# Editing a minibinder against a TIGR00725 family protein

The target is a TIGR00725 family protein.

Target sequence: MQIGVIGAARASEEEYRRAVKVGELIARAGAVLICGGLEGVMEAASLGAKRAGGRRVGIIPGYEKRDANPYVDIVIATGMGHARNAIVAASSDALIAIGGEMGTLSEIAFALKLGKKVVGLETWDIPGVIRVKTPEEAVKIAIS

Starting binder sequence: HRPLSPAGRRRLRRAVREAEELVENLRPIVRRRAGGDPEEAAAMIEFARRKLRRYFGELERYS

Predicted complex (target, then binder):
Amino acid sequence: MQIGVIGAARASEEEYRRAVKVGELIARAGAVLICGGLEGVMEAASLGAKRAGGRRVGIIPGYEKRDANPYVDIVIATGMGHARNAIVAASSDALIAIGGEMGTLSEIAFALKLGKKVVGLETWDIPGVIRVKTPEEAVKIAIS
Amino acid sequence: HRPLSPAGRRRLRRAVREAEELVENLRPIVRRRAGGDPEEAAAMIEFARRKLRRYFGELERYS
């Protein structure tokens, strides 16, 4: 099972902490973390999953593997720029969106229109998003 | 990695267009985040829609 995590490249301390816990729980569930491979929420989730020994796939927009955050396990350098976000959504069985940055809104909207389950943790109040209050709820629903 | 059929390409193109429509329909929610400022909300909506259109353009180039 492959669980996408999307969120801001500049995470607040609280968003970062939540994302770390989400990543940890994904790994504990035996699921693979899928993310955009960069900073903020993506980095935090990668760190959490690494700590729990999970697999972490970072799908980055450029051509250089070293651009990925240091916690990604497998780097896919797409060179596709913003279109790489479509790959993240398509590669995920479900997604967890953390926080409410405008880029996150775009990613949520696209994932929903691909027919993906999107669980929201402190994110936009969008029809079709399953909003939860804790990392534990988010992962439980994402994997169910 | 399964190659996209012509139907699969059409489905992805439609998903981008429908995602833009969803974003546009969220203008009232975005406006509240913008403190009620309609010009700021419009700019935020256009930013999100522009990102989605770039998905569409990129996907077409690779499909």
């Amino acid at each position: 099972m492959q669980i996408g995590v999307i969120g801001a490249a500049r995470a607040s301390e609280e968003e970062y902490r939540r994302a770390v816990k989400v990543g940890e729980l994904i790994a504990r569930a035996g699921a693979v973390l899928i993310c955009g491979g960069l900073e903020g929420v993506m980095e935090a989730a990668s760190l959490g999953a690494k700590r729990a020994g999970g697999r972490r796939v970072g799908i980055i927009p450029g051509y250089e593997k070293r651009d990925a955050n240091p916690y990604v396990d497998i780097v896919i350098a797409t060179g596709m720029g913003h279109a790489r976000n479509a790959i993240v959504a398509a590669s995920s069985d479900a997604l967890i969106a953390i926080g409410g940055e405008m880029g996150t809104l775009s990613e949520i909207a696209f994932a929903l229109k691909l027919g993906k389950k999107v669980v929201g943790l402190e994110t936009w109040d969008i029809p079709g998003v399953i909003r939860v209050k804790t990392p534990e709820e988010a992962v439980k629903i994402a994997i169910s | 990695h399964r190659p996209l059929s012509p139907a699969g390409r059409r489905r992805l193109r439609r998903a981008v267009r429908e995602a833009e429509e969803l974003v546009e329909n969220l203008r009232p929610i975005v406006r509240r985040r913008a403190g009620g400022d309609p010009e700021e909300a419009a700019a935020m909506i256009e930013f999100a829609r522009r990102k989605l259109r770039r998905y569409f353009g990129e996907l077409e180039r690779y499909s």

Every structure and binding outcome here is a computed prediction, with no experimental measurement behind it.

## 1. A19T, R33S and Y55S

Binder A19 rests against target A109 and F110. Binder R33 meets target W124 and hydrogen-bonds to the G100 backbone, while binder Y55 touches target H82, N85 and F110. What happens with small polar residues at all three positions?

Result: Predicted binding is weaker, and the model cannot place the candidate reliably. The serines probably give up useful contact surface, though no single edit can be blamed.

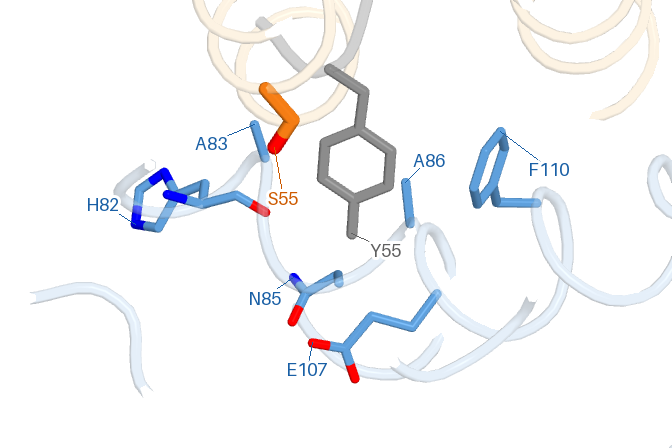
Y55S near target H82, N85 and F110, with the old side chain gray, the new one orange and target residues blue. Each close-up shows one of several predicted models, with close polar atoms joined by dashes; the text follows the consensus of the predictions, so the two can differ.

## 2. R33F and M44N

R33F puts an aromatic ring where arginine meets target G100 and W124. M44N swaps the methionine against target M102 for a short amide. How does the pair fare?

Result: Computed binding goes down sharply, leaving no dependable pose. Phenylalanine cannot make arginine's side-chain hydrogen bond, and asparagine is probably a poor partner for greasy target M102.

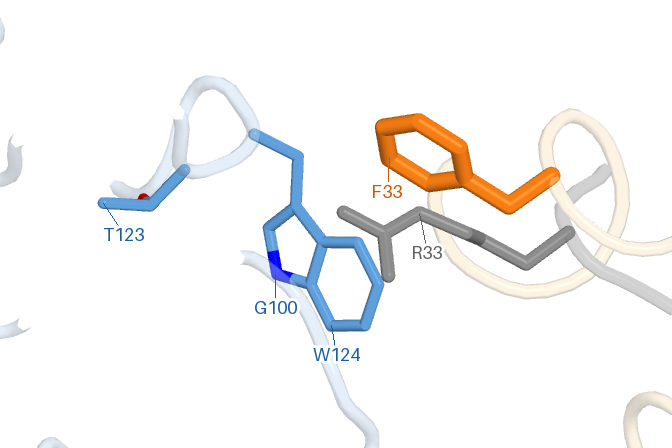
R33F beside target G100, T123 and W124.

## 3. E18Y and Y55T

Binder E18 lies against target K113, and binder Y55 against target H82, N85 and F110. What follows from adding a ring at one site and removing it at the other?

Result: A large predicted loss, with no trustworthy complex to inspect. Losing either the tyrosine's broad surface or an acid near the target lysine could be responsible.

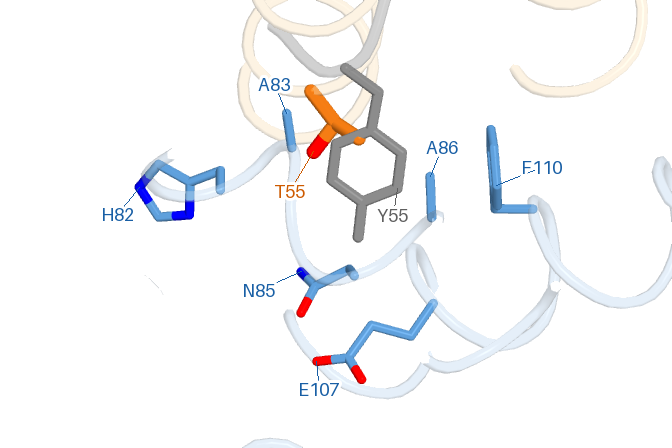
Y55T among target H82, N85, A86 and F110.

## 4. L52N, Y55W and E58W

L52N makes the contact with target S106 and F110 polar. Tryptophans replace binder Y55, beside target H82, N85 and F110, and binder E58, beside target A83. How does the model respond?

Result: The candidate is far less likely to bind, by the model, and its placement is uncertain. Asparagine may suit target F110 poorly, and the tryptophans may crowd the interface.

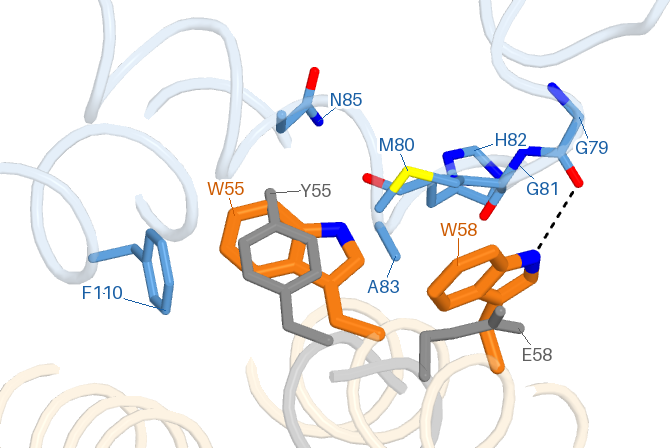
Y55W and E58W with target H82, A83, N85 and F110.

## 5. E18Q and Y55W

Y55W again enlarges the ring facing target H82, N85 and F110, while E18Q removes the charge next to target K113. What does this pairing do?

Result: It is inferior by the score, and no convincing pose emerges. Both tryptophan candidates lose, hinting that binder position 55 needs more than just an aromatic ring, but neither tests Y55W alone.

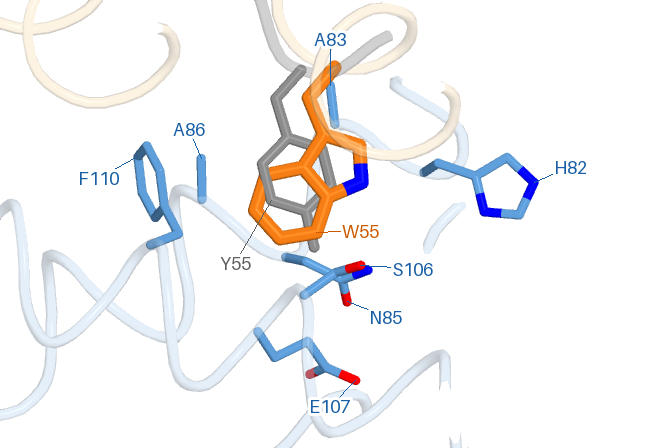
Y55W near target H82, N85, S106 and F110.

## 6. A15G and V16L

In the binder's first helix, A15 touches target K113 and V16 touches target F110. What if the first shrinks and the second grows?

Result: Computed binding goes down, and the binding geometry is unresolved. Glycine tends to destabilize helices, and leucine may fit differently against the target ring, so either could contribute.

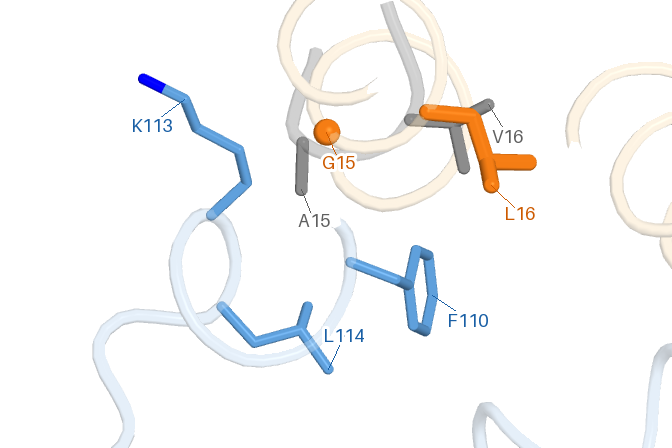
A15G and V16L facing target F110, K113 and L114.

## 7. A19L, L22F and Y62F

Binder A19 contacts target A109 and F110, binder L22 contacts target A109 and K113, and binder Y62 only grazes target G79 and M80. What comes of enlarging the first two and removing the tyrosine's hydroxyl?

Result: Predicted binding is weaker, without a reliable docking arrangement. The first helix may sit too close to target A109 to accept the extra bulk.

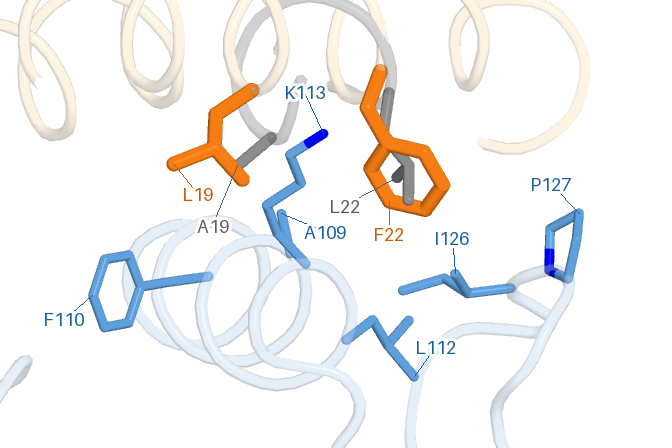
L22F and A19L near target A109, F110, L112 and K113.

## 8. V23E, Y55E and L59E

Binder V23 brushes target A109, binder Y55 meets target H82, N85 and F110, and binder L59 has no consistent partner. How does glutamate do at each position?

Result: The predicted loss is large, and the model settles on no credible complex. Burying acids against a largely nonpolar surface is probably costly, because they must shed water.

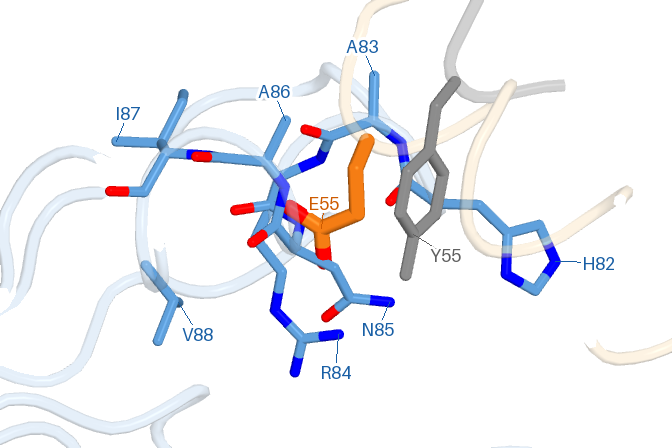
Y55E, laid onto the parent sequence's pose, near target H82, A83, N85 and A86.

## 9. A15V and L22I

A15V enlarges the side chain touching target K113, and L22I reshapes the one against target A109 and K113. Do these conservative edits matter?

Result: Predicted binding is about level, so the parent sequence stays. Binder V15 reaches target F110, K113 and L114, and I22 keeps leucine's partners. Binder V23 also meets target L105, and binder Y62 hydrogen-bonds to target Y63 and the G79 backbone. These added contacts do not explain the flat outcome.

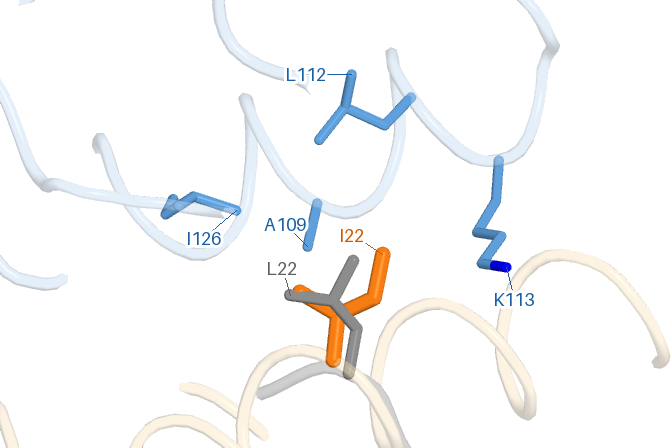
L22I beside target A109, L112, K113 and I126.

## 10. A15V and E58D

A15V returns at the contact with target K113, now with E58D, which shortens the acid lying against target A83. Where does this combination land?

Result: Computed binding goes up greatly, and both edits enter the parent sequence. Binder V15 again spans target F110, K113 and L114, while binder D58 hydrogen-bonds to the backbone of target H82 and A83. Binder Y62 gains a bond to the target G79 backbone, although binder A19 and A48 lose their links to target F110 and S106, respectively.

Aspartate often suits the exposed backbone amides at the start of a helix. Comparison with candidate 9 points toward E58D, but L22I could have masked a benefit from valine there.

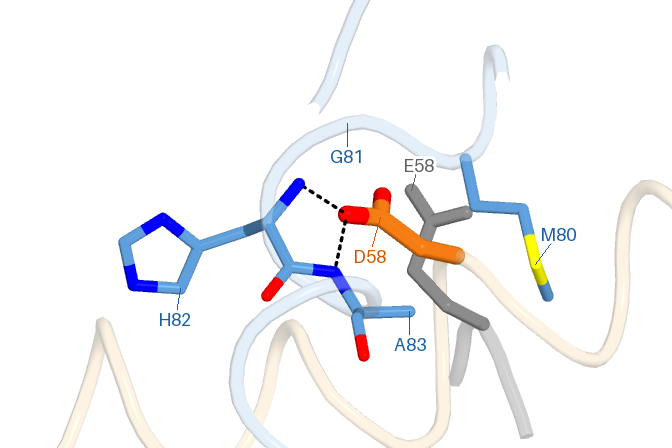
E58D alongside target M80, G81, H82 and A83.

## 11. F47Y, L59A and Y62F

In the new parent sequence, F47 touches target M102 and L59 touches target M80 and A83. Binder Y62 contacts target M80 and hydrogen-bonds to target Y63 and the G79 backbone. What happens when one ring gains a hydroxyl, another loses one, and the leucine is trimmed?

Result: The candidate is superior by the score, and all three edits carry forward. Binder Y47 stays on target M102, binder F62 keeps only target M80, and binder A59 skims its old partners. Binder D58 loses its bond to target A83. This sparser interface offers no clear reason for the gain.

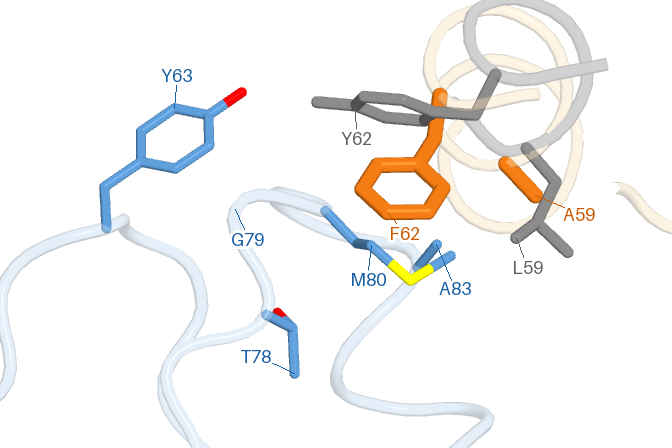
Y62F and L59A near target Y63, G79, M80 and A83.

## 12. V15D and L22Q

Binder V15 sits against target F110, K113 and L114, and binder L22 against target A109, L112 and K113. How do an acid and an amide fare around that lysine?

Result: Predicted binding is much weaker. Binder D15 retains only target F110, and binder Q22 loses target K113. Binder V16 also leaves target F110, while binder D58 picks up target G81. The lysine seems to serve these positions as a hydrocarbon surface more than as a charge.

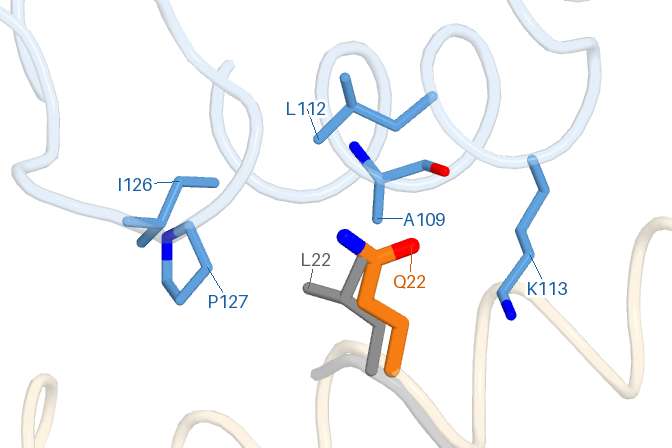
L22Q with target A109, L112 and K113.

## 13. K51L and F56L

Binder K51 makes only glancing contact with target H82, G103 and S106, and binder F56 has no persistent target contact. What does leucine do at both sites?

Result: A predicted gain, and both edits join the parent sequence. Binder L51 settles against target H82 and binder V23 against target L105, although binder D58 loses its hold on target H82. Binder L56 still lacks a steady partner, so nonpolar packing at position 51 is the likelier explanation, though it is not tested alone.

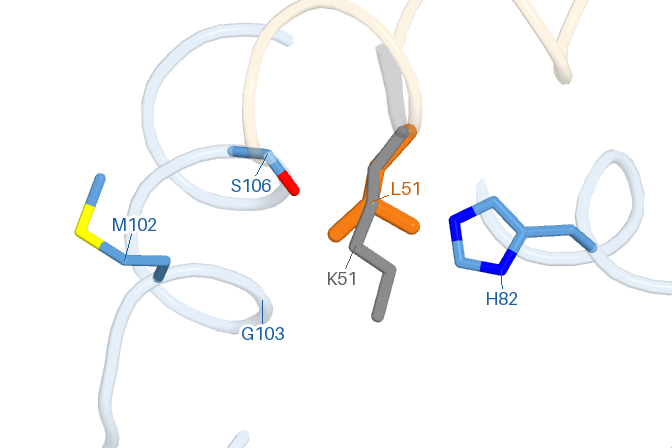
K51L among target H82, M102, G103 and S106.

## 14. V30M and A48E

Binder V30 touches target M102 and W124, and binder A48 also touches target M102. What is the effect of lengthening both, one with a charge?

Result: Computed binding goes down. Binder M30 keeps only target W124, while binder E48 contacts target M102, L105 and S106 and hydrogen-bonds to target G103 and S106. Binder D58 regains its bonds to the target backbone. The added bonds may not repay the cost of partly burying a charge.

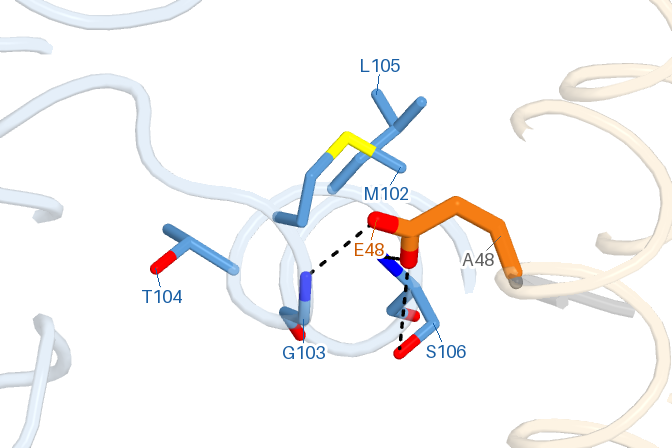
A48E beside target M102, G103, L105 and S106.

## 15. E18V and M44E

E18V removes the acid next to target K113, and M44E introduces one where methionine meets target M102. How does relocating the charge play out?

Result: By the model, this candidate is far less likely to bind, and its position on the target is unclear. As in candidate 2, a polar residue at binder position 44 may spoil a hydrophobic contact, though E18V could contribute.

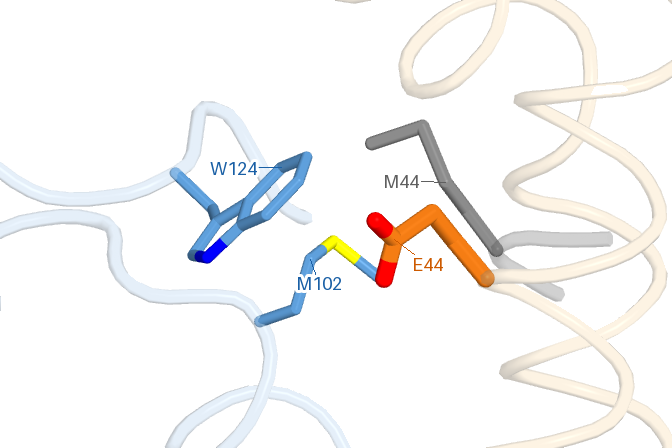
M44E near target M102 and W124.

## 16. V23L and L51S

Binder V23 leans on target L105, and binder L51 on target H82. What if the first becomes larger and the second small and polar?

Result: Computed binding drops steeply. Binder L23 adds target A109, but binder S51 hardly reaches target H82 and S106. Despite some new backbone hydrogen bonds, binder L26 loses target L105 and binder I29 loses target W124. Serine may leave a gap, or the larger residue at 23 may displace its neighbors.

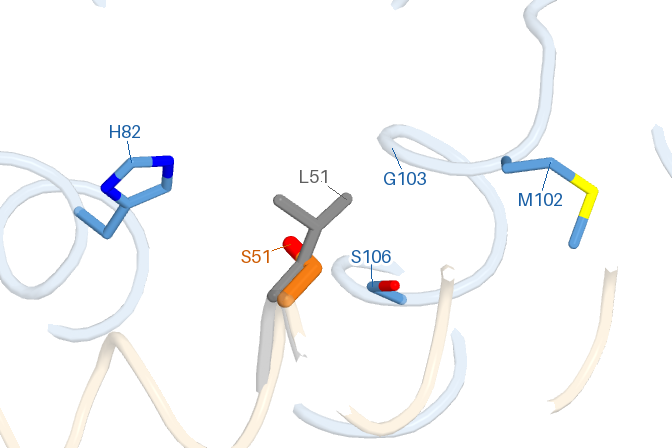
L51S with target H82, M102, G103 and S106.

## 17. Y47W and R54Y

Y47W expands the ring on target M102, and R54Y replaces the arginine against target H82. How do these aromatic edits compare with the parent sequence?

Result: The candidate is far inferior by the score. Both residues keep their partners, while binder A19 trades target F110 for K113, binder V23 loses target L105, and the binder A48 backbone bonds to target S106. These shifts do not readily explain so large a loss.

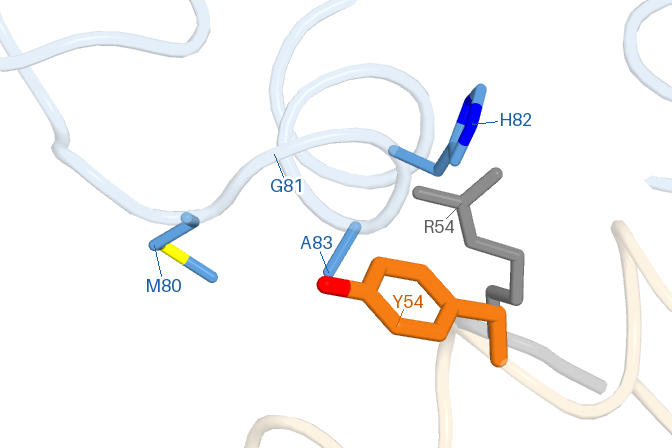
R54Y beside target M80, G81, H82 and A83.

## 18. A19L and L51H

Binder A19 lies against target A109 and F110, and binder L51 against target H82. What do a bulkier side chain at 19 and a polar ring at 51 bring?

Result: A large predicted loss, with no well-defined complex. Crowding at binder position 19 would agree with candidates 1 and 7, and a preference for nonpolar residues at 51 with candidates 13 and 16.

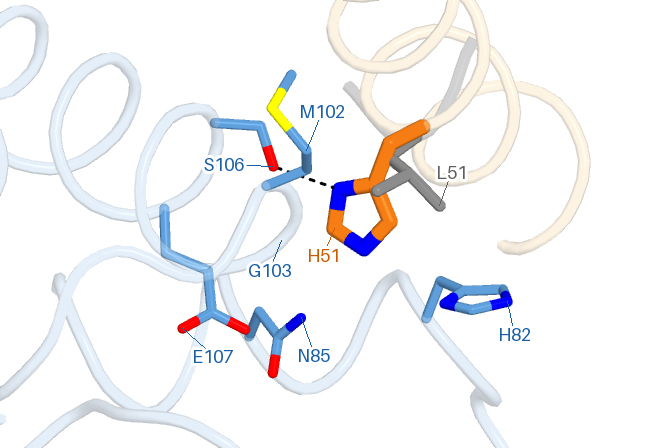
L51H near target H82, N85, S106 and E107.

## The best design and what the target wants

Candidate 13 is the best overall, with far stronger predicted binding than the start and a confidently modelled interface. It carries A15V, F47Y, K51L, F56L, E58D, L59A and Y62F.

Final sequence: HRPLSPAGRRRLRRVVREAEELVENLRPIVRRRAGGDPEEAAAMIEYARRLLRRYLGDAERFS

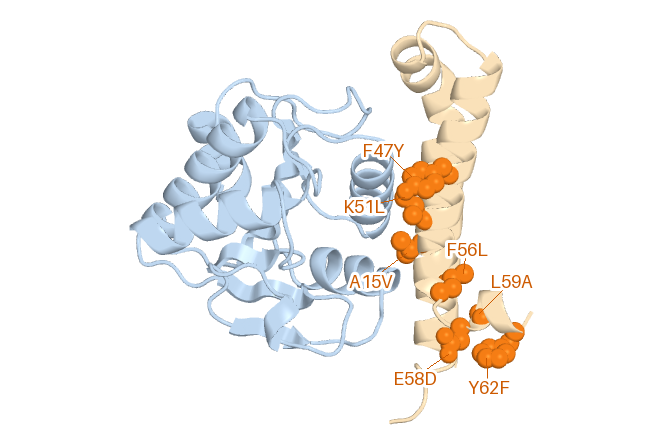
The final complex, with the target pale blue, the binder pale orange and side chains that differ from the start as orange spheres.

The predictions favor a mostly hydrophobic face across two binder helices, although every candidate combines edits, so individual preferences remain inferences. On the first helix, compact V15, V16 and A19, together with L12 and L22, cover the target patch from A109 to L114, with binder E18 beside target K113. Binder V23, L26, I29, V30 and R33 extend the interface over target M102, L105, W124 and I126.

On the second helix, the predictions favor methionine at 44, tyrosine at 47 and alanine at 48 around target M102. Leucine at 51, arginine at 54 and tyrosine at 55 surround target H82, with binder L52 and Y55 reaching target F110. Aspartate at binder position 58 accompanies the largest predicted gain, though its hydrogen bonds do not persist in the final model.

The predictions argue against replacing binder Y55, enlarging A19, or putting polar or charged side chains at binder positions 15, 22, 44, 48, 51 and 52. Extra contacts alone are a poor guide, since several candidates add hydrogen bonds without improving predicted binding.